# Mutational analysis of a minibinder against a Lactococcus lactis phage protein

The target was a phage protein from Lactococcus lactis.

Target sequence: MQEVQAKIQLNGFTVRITEGVTIFFESSQENVTRLMSINESDSGLNTLKKRAEQTLKPIDAKIQKAAKENSLQPEMIKESVAAQVNIARELYEYIYGAGIFEDLYSKIHDVTFWLENAEEIFQATLRGLDADAKVRQRRMLNAQKKYINKKNKKRKR

Starting binder sequence: MLKKLLKKAEDSDDEESEEEVELYIAAAQTLYVRYRLSIIFGNSPEEIEEAKRKYEEFLEELE

In silico complex, binder last:
Amino acid sequence: MQEVQAKIQLNGFTVRITEGVTIFFESSQENVTRLMSINESDSGLNTLKKRAEQTLKPIDAKIQKAAKENSLQPEMIKESVAAQVNIARELYEYIYGAGIFEDLYSKIHDVTFWLENAEEIFQATLRGLDADAKVRQRRMLNAQKKYINKKNKKRKR
Amino acid sequence: MLKKLLKKAEDSDDEESEEEVELYIAAAQTLYVRYRLSIIFGNSPEEIEEAKRKYEEFLEELE
Repeated sequence: MQEVQAKIQLNGFTVRITEGVTIFFESSQENVTRLMSINESDSGLNTLKKRAEQTLKPIDAKIQKAAKENSLQPEMIKESVAAQVNIARELYEYIYGAGIFEDLYSKIHDVTFWLENAEEIFQATLRGLDADAKVRQRRMLNAQKKYINKKNKKRKR
Repeated sequence: MLKKLLKKAEDSDDEESEEEVELYIAAAQTLYVRYRLSIIFGNSPEEIEEAKRKYEEFLEELE
């Protein structure tokens, strides 16, 4: 038995991070609402912030102390990197959807890259959302214009 | 310290010296990530500046 695929496209746009690395943002009402409310106090991002702070504070304190005492160990760095990867995963997947970060990280295996560029990537997503909304508005106006013209033709007849 | 460690690693084929340099660079990156996270999470300007200061002070100690 063969599978039959419907011809359906998701509304959204692509954010280009660098050559060969892209993220698709699906512009559903749920995703747009979540992105537009990202700075609100009861957002999922604020929950992530609290969890990240609780996790990172003791790890950072241990590393800072060990660095001053010249006793820094690879295990301390590995623990910090693992925590950072989990935070980056939660951050990107909150915005772009579950499962996306494993793909992104496989393409650029550098958590510092993903965290240092996150603000610009999110800003580019907001710019893309604005552009996508304008394209959708023009399509609606054009369709409305065509409907009105078609209706007017019938009346004149 | 970082400059001294780098010169020591360049002047020898001692991998322990190169690993020590990599550990201190990684520790600096940890502080840098904290600074970037404070921006991403929308922390207060005072908290963001403190995170930045800690990173910059750590870098100065490495030089």

All structures and binding outcomes described here were computational predictions, and none was measured experimentally.

## Side chains along the binder's second helix

The first mutant, with L to F at position 23 and R to K at position 34, was predicted to underperform the starting design by a wide margin. Binder L23 had rested against target L72, Q73 and P74, while binder R34 had lain along target L56 and formed a salt bridge with D60. The mutant could not be placed reliably, so the effects of the larger ring and the shorter cation remained unresolved.

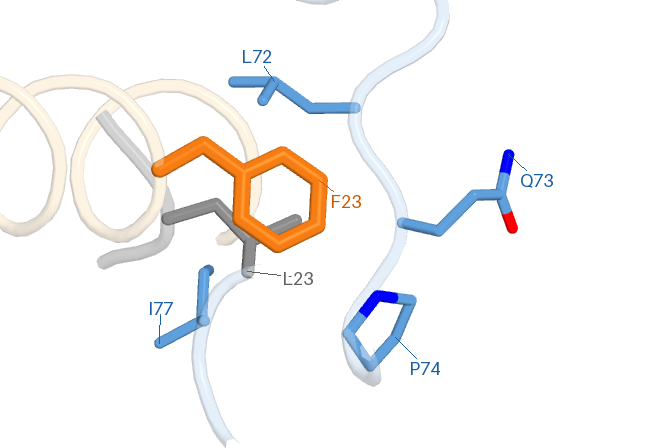
L to F at binder position 23, with the old side chain in gray, the new one in orange and target L72, Q73, P74 and I77 in blue. Only one of the repeated predictions is pictured each time, with dashes for its possible hydrogen bonds; some don't hold up in repeat predictions, and the text doesn't count them.

The form with A to I at position 27 and I to L at position 40 performed far worse in the prediction than the starting design. Binder A27 had grazed target I63, L72 and I77, and binder I40 had nestled against target L91, L115 and A118. No dependable binding mode emerged, though crowding at position 27 was a plausible cause.

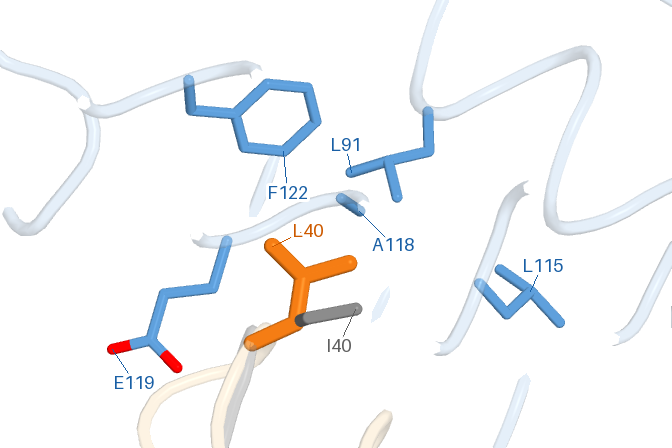
I to L at binder position 40, overlaid on the earlier design's pose, with target L91, L115, A118, E119 and F122.

Once Y to N at position 24 and A to Q at position 26 were made, the predicted interaction was undermined. Binder Y24 had covered target A67 and hydrogen-bonded to its backbone and to target N70, while binder A26 had met target I77. The new geometry was uncertain, but asparagine probably lacked the reach of tyrosine.

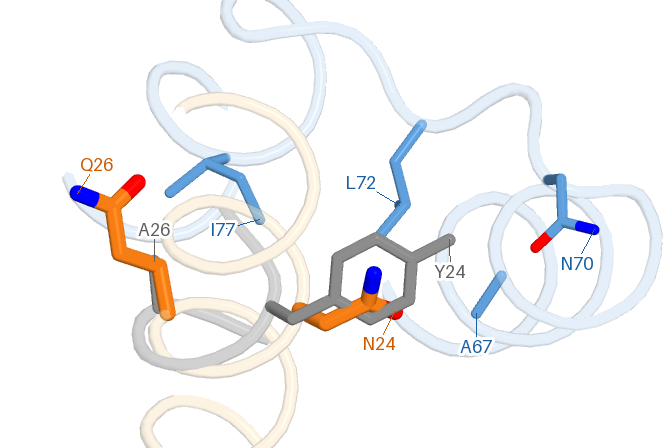
Y to N at binder position 24 and A to Q at position 26, with target A67, N70, L72 and I77.

The binder with D to A at position 11 and F to Y at position 41 roughly matched the starting design in predicted binding, and was not retained. Position 11 made no lasting target contact in either form. Binder Y41 met target L45, L48, K49 and A52 just as F41 had, suggesting that this largely nonpolar patch accepted either ring.

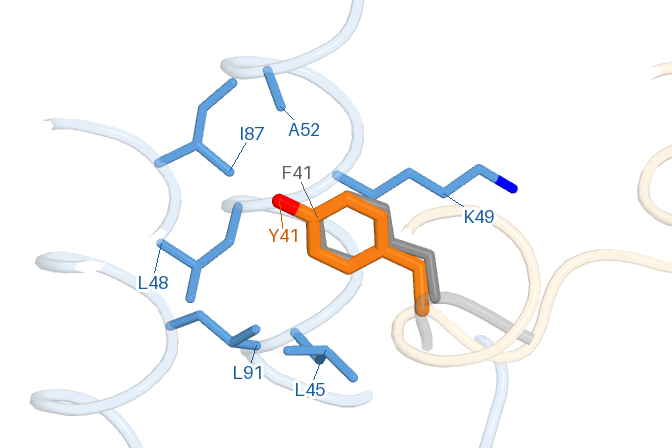
F to Y at binder position 41, with target L45, L48, K49 and A52.

The mutant with I to Y at position 40 and N to G at position 43 was computed to perform far worse than the starting design. Its placement was unreliable. Tyrosine may have been too large for the site at target L91, L115 and A118, and glycine lacked the amide with which binder loop residue N43 could hydrogen-bond to target K49.

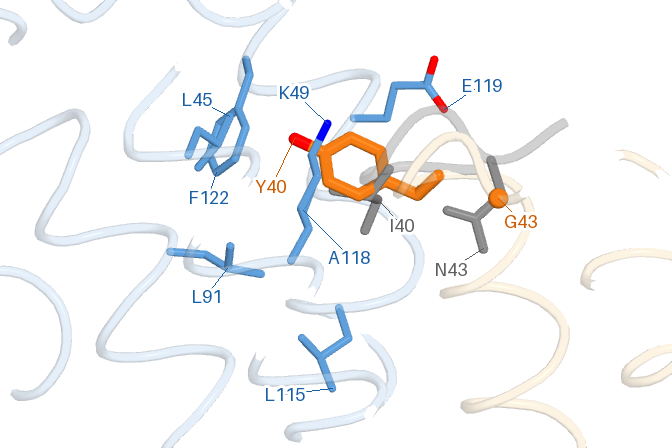
I to Y at binder position 40 and N to G at position 43, with target K49, L91, L115 and A118.

With L to W at position 23 and I to T at position 40, the modelled interaction weakened relative to the start. The new contacts could not be assigned. Threonine brought a hydroxyl to a position that had faced nonpolar target L91 and L115, a possible penalty that could not be separated from the bulk of tryptophan.

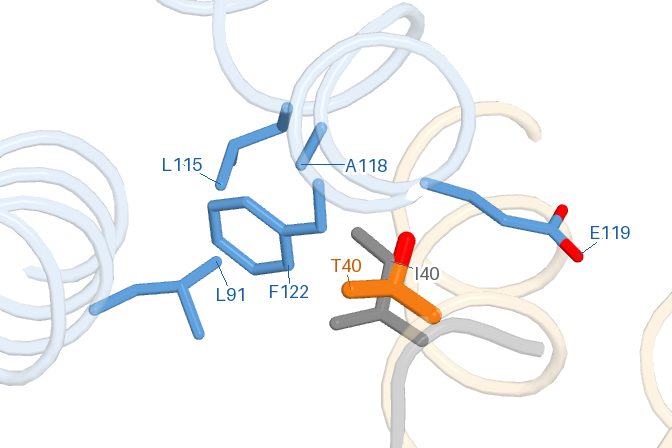
I to T at binder position 40, with target L91, L115, A118, E119 and F122.

The binder carrying Y to L at position 32 and L to I at position 62 was expected to underperform the starting design. Binder Y32 had lain across target T112 and E116, whereas binder L62 had no persistent partner on the target. Loss of the ring was thus the likelier cause, although no trustworthy complex was obtained.

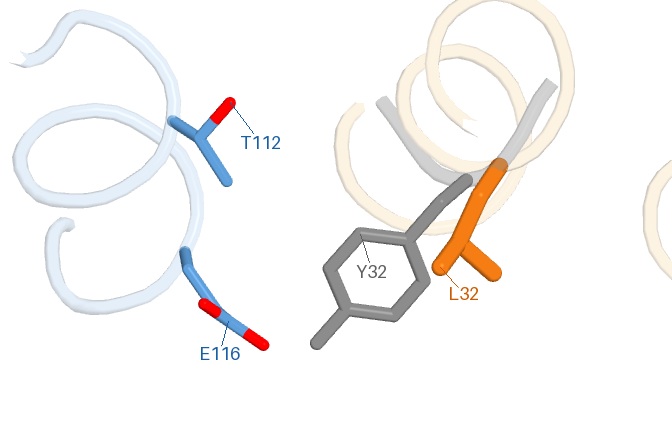
Y to L at binder position 32, with target T112 and E116.

The form combining E to A at position 20, V to L at position 33 and L to H at position 37 fared far worse than the start in the prediction. Binder E20 had only brushed target N70, while binder V33 and L37 had contacted target Q84 and L115, respectively. A polar histidine may have suited the latter hydrophobic contact poorly, but the mutant's orientation was undetermined.

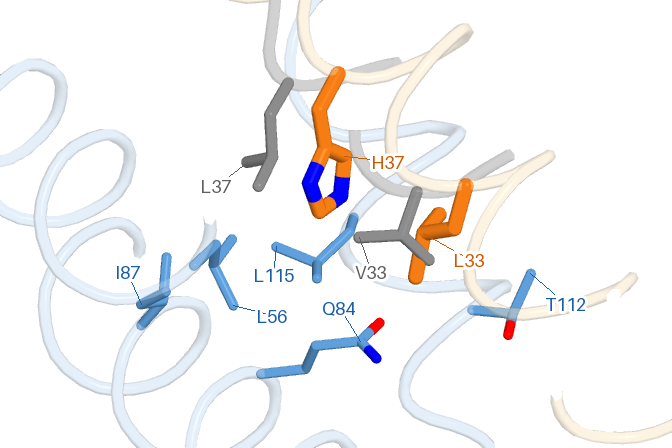
V to L at binder position 33 and L to H at position 37, with target Q84, I87, T112 and L115.

After Q to D at position 29 and F to Q at position 41, the predicted interaction was severely weakened. Binder Q29 had scarcely reached target T112, whereas binder F41 had covered the patch around target L45 and L48. Losing that nonpolar cover seemed the more probable explanation, though there was no reliable structure to confirm it.

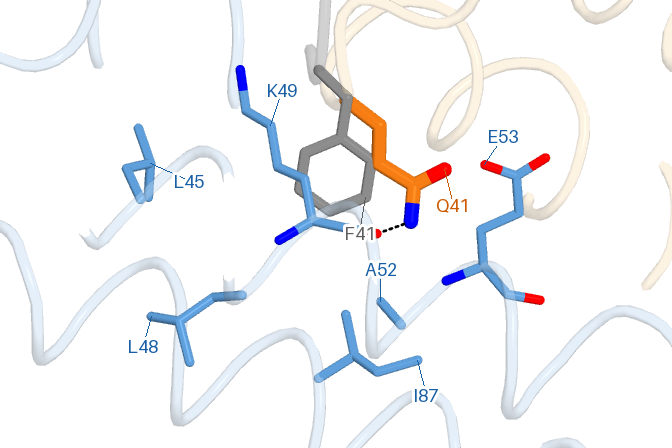
F to Q at binder position 41, with target L45, L48, K49 and A52.

The binder with R to K at position 36, I to V at position 40 and E to Y at position 61 was predicted to outbind the starting design, and all three mutations were carried forward. Binder K36 still leaned on target E116, without arginine's hydrogen bond to its backbone. The smaller V40 kept target L91 and A118 and exchanged L115 for E119 and F122, while binder V33 gained target L115 and binder I39 gained target E119. On the binder's third helix, Y61 lay against target K68 and hydrogen-bonded to its backbone, where glutamate had made no stable contact. Either closer seating of the second helix or the added tyrosine could have explained the gain.

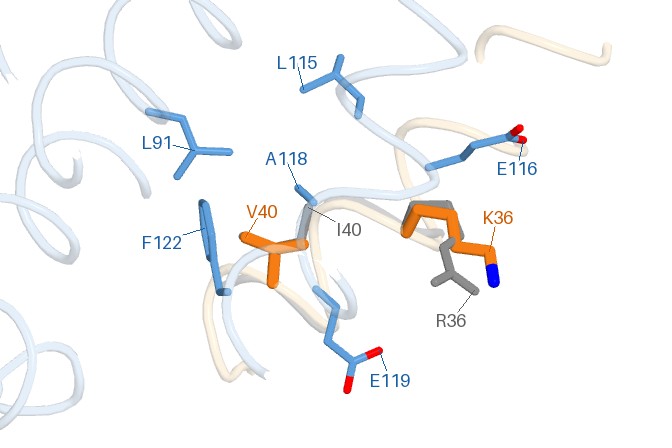
I to V at binder position 40 and R to K at position 36, with target L91, L115, E116, A118, E119 and F122.

## The middle of the interface and its flanks

The form with L to Y at position 31 and E to K at position 47 was computed to perform far worse than the best design so far. Binder L31 had contacted target Q64, and binder E47 had sat just within reach of target K49. With no credible arrangement to inspect, repulsion between lysines and a poorly accommodated tyrosine hydroxyl both remained possible.

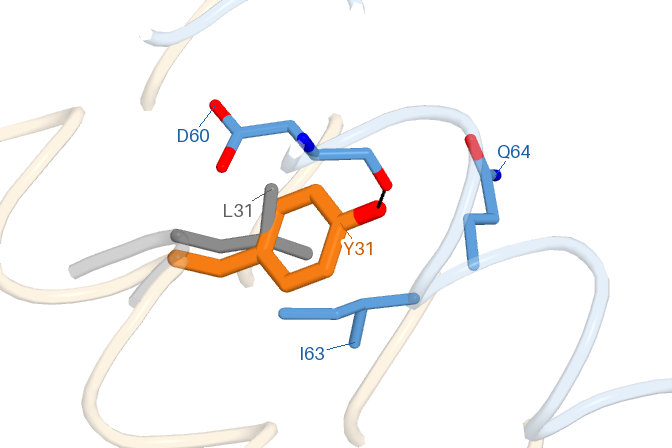
L to Y at binder position 31, with target D60, I63 and Q64.

Once L to K at position 23, Q to I at position 29 and L to A at position 31 were introduced, the modelled interaction fell far below that of the best design so far. The complex was poorly defined. The loss may have reflected removal of the leucines that had met target L72 to P74 and Q64, since binder Q29 had made only marginal contact.

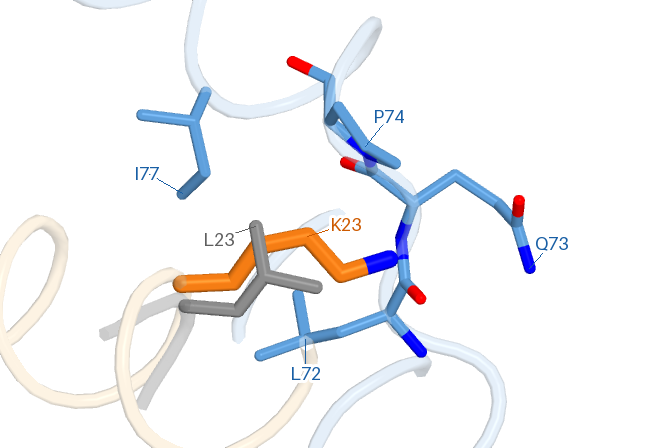
L to K at binder position 23, overlaid on the earlier design's pose, with target L72, Q73, P74 and I77.

The binder with T to H at position 30 and E to A at position 50 was predicted to outbind the best design so far, and replaced it. Binder T30 had hydrogen-bonded to target S80. H30 kept that bond, added one to target D60 and fitted against target I59, I63 and S80, while binder R34 gained a salt bridge with target E53. Position 50 made no steady contact in either form, so the likelier contributor was the histidine, whose flat ring and polar nitrogens suited this mixed surface.

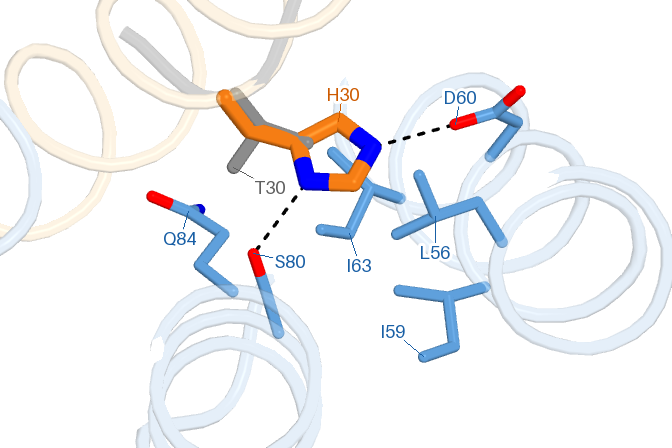
T to H at binder position 30, with target I59, D60, I63 and S80.

The mutant with Y to L at position 24, V to F at position 40 and F to Y at position 41 performed far worse in the prediction than the best design so far. Binder L24 kept target L72 but lost the contact with A67 and the hydrogen bonds to A67 and N70. Binder Y61 also lost a bond it had by then formed to the target A67 backbone. Binder F40 added target L45, and binder Y41 traded target L48 for L91. Since Y41 had been tolerated earlier, the lost bonds or excess bulk at position 40 seemed more likely to be responsible.

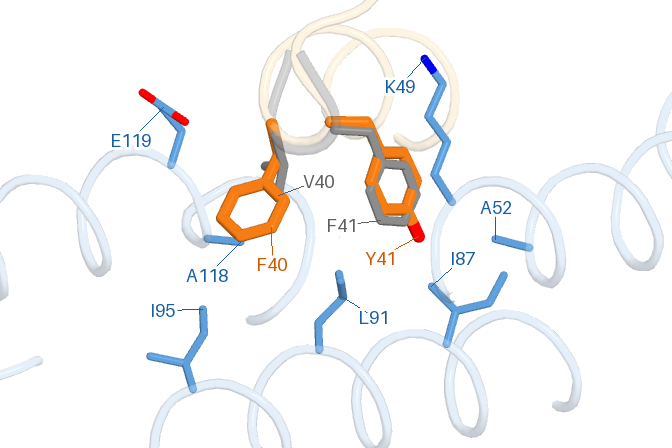
V to F at binder position 40 and F to Y at position 41, with target K49, A52, L91, A118 and E119.

With L to W at position 23, Q to L at position 29 and I to H at position 39, the predicted interaction was weaker than in the best design so far. Binder W23 retained target L72 and P74 but not Q73, binder L29 lost the faint contact with target T112, and binder H39 only skimmed target E119. The rings apparently fitted less closely than the aliphatic side chains they replaced.

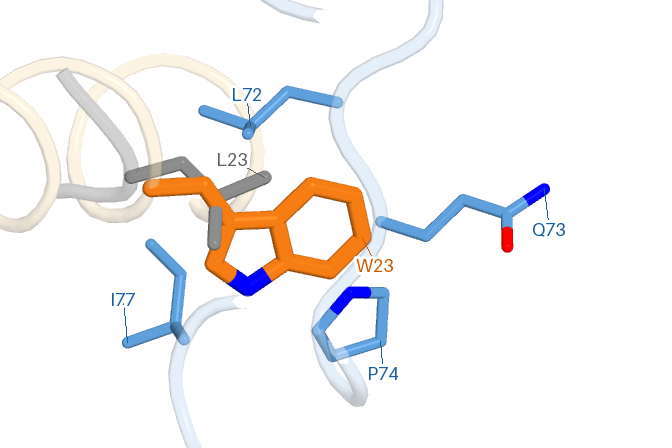
L to W at binder position 23, with target L72, Q73, P74 and I77.

## The target surface from L45 to N70

The binder with R to N at position 34 and L to N at position 37 was expected to underperform the best design so far. Binder N34 hydrogen-bonded to target D60 but, being short and neutral, gave up the salt bridges to E53 and D60 and the contact with L56. Binder N37 lost leucine's contact with target I87 and hardly reached L56 and L115, and binder H30 lost target I59. New contacts from binder F41 to target I87 and from binder N43 to target K49 evidently did not compensate.

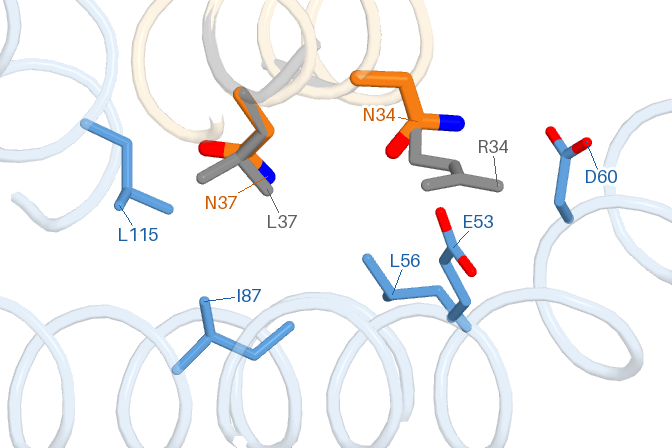
R to N at binder position 34 and L to N at position 37, with target E53, L56, D60, I87 and L115.

The form with E to K at position 20 and L to F at position 31 was computed to perform better than the best design so far, and both mutations were kept. Binder K20 hydrogen-bonded to target N70, including its backbone, where glutamate had held no lasting contact. Binder F31 lay against target D60 and I63 instead of Q64, which binder K54 now covered, and binder Y61 settled against target A67. Both the lysine's hydrogen bonding and the broader ring may have helped.

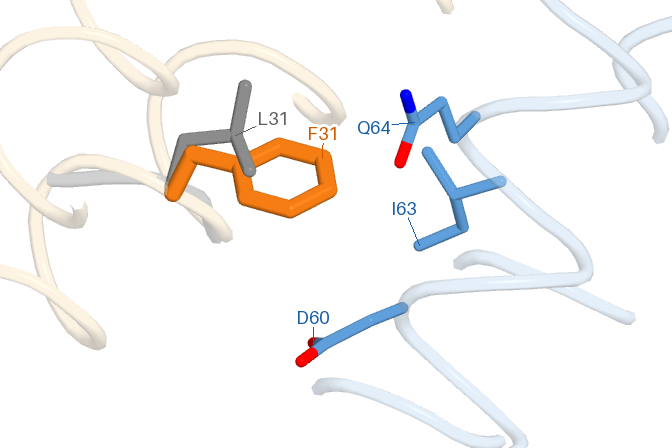
L to F at binder position 31, with target D60, I63 and Q64.

Once F to L at position 31 and F to M at position 41 were made in that design, the predicted interaction was undermined. Binder L31 returned to target Q64, and binder K54 no longer rested there. Binder M41 kept target L45, L48 and K49 but exchanged A52 for L91. Rigid rings may have filled these sites better, although neither mutation was tested alone.

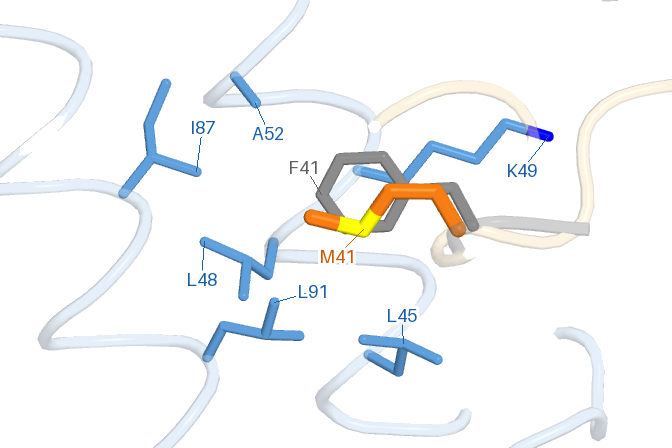
F to M at binder position 41, with target L45, L48, K49, A52 and L91.

The binder with A to V at position 27, F to R at position 41 and E to D at position 47 was predicted to fall far short of the best design so far. No convincing binding mode was found. Arginine would have placed a positive charge beside target L45, L48 and K49, and valine may have crowded target I63, L72 and I77. Binder E47 had made only glancing contact with target K49.

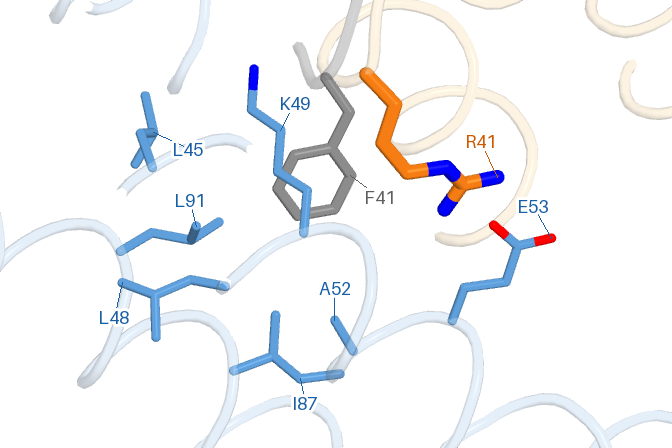
F to R at binder position 41, with target L45, L48, K49 and A52.

## The interface as a whole

The best design overall was the mutant that introduced K20 and F31, which also carried H30, K36, V40, A50 and Y61. It was predicted to bind far better than the starting design, with a confidently modelled interface.

Final binder sequence: MLKKLLKKAEDSDDEESEEKVELYIAAAQHFYVRYKLSIVFGNSPEEIEAAKRKYEEFLEYLE

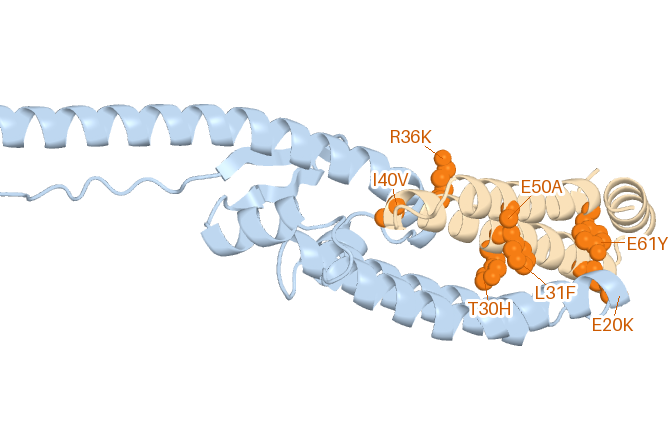
The final complex, with the target in pale blue, the binder in pale orange and the side chains that differ from the start as orange spheres.

The predictions favored an interface carried by the binder's second helix. At its center, binder H30 offered a hydrogen-bonding ring to target D60 and S80, binder F31 a nonpolar ring to target I63, and binder R34 a long cation to target E53 and D60. Near target A67 to P74, the preferred binder residues were hydrogen-bond donors K20 and Y24, aliphatic L23 and small A26 and A27. Toward the other end, they were aromatic Y32, compact hydrophobic V33, L37, I39 and V40, and F41, where tyrosine was also tolerated in the starting design. Binder K54, F58 and Y61 added support from the third helix around target Q64 and A67.

The predictions disfavored mutants with aromatic or charged residues at binder position 23, larger residues at 27, or bulky or polar residues at 40. They also disfavored polar replacements at 37, loss of the rings at 24, 32 or 41, and replacement of R34. Because every mutant combined mutations, these preferences for individual positions remained inferences.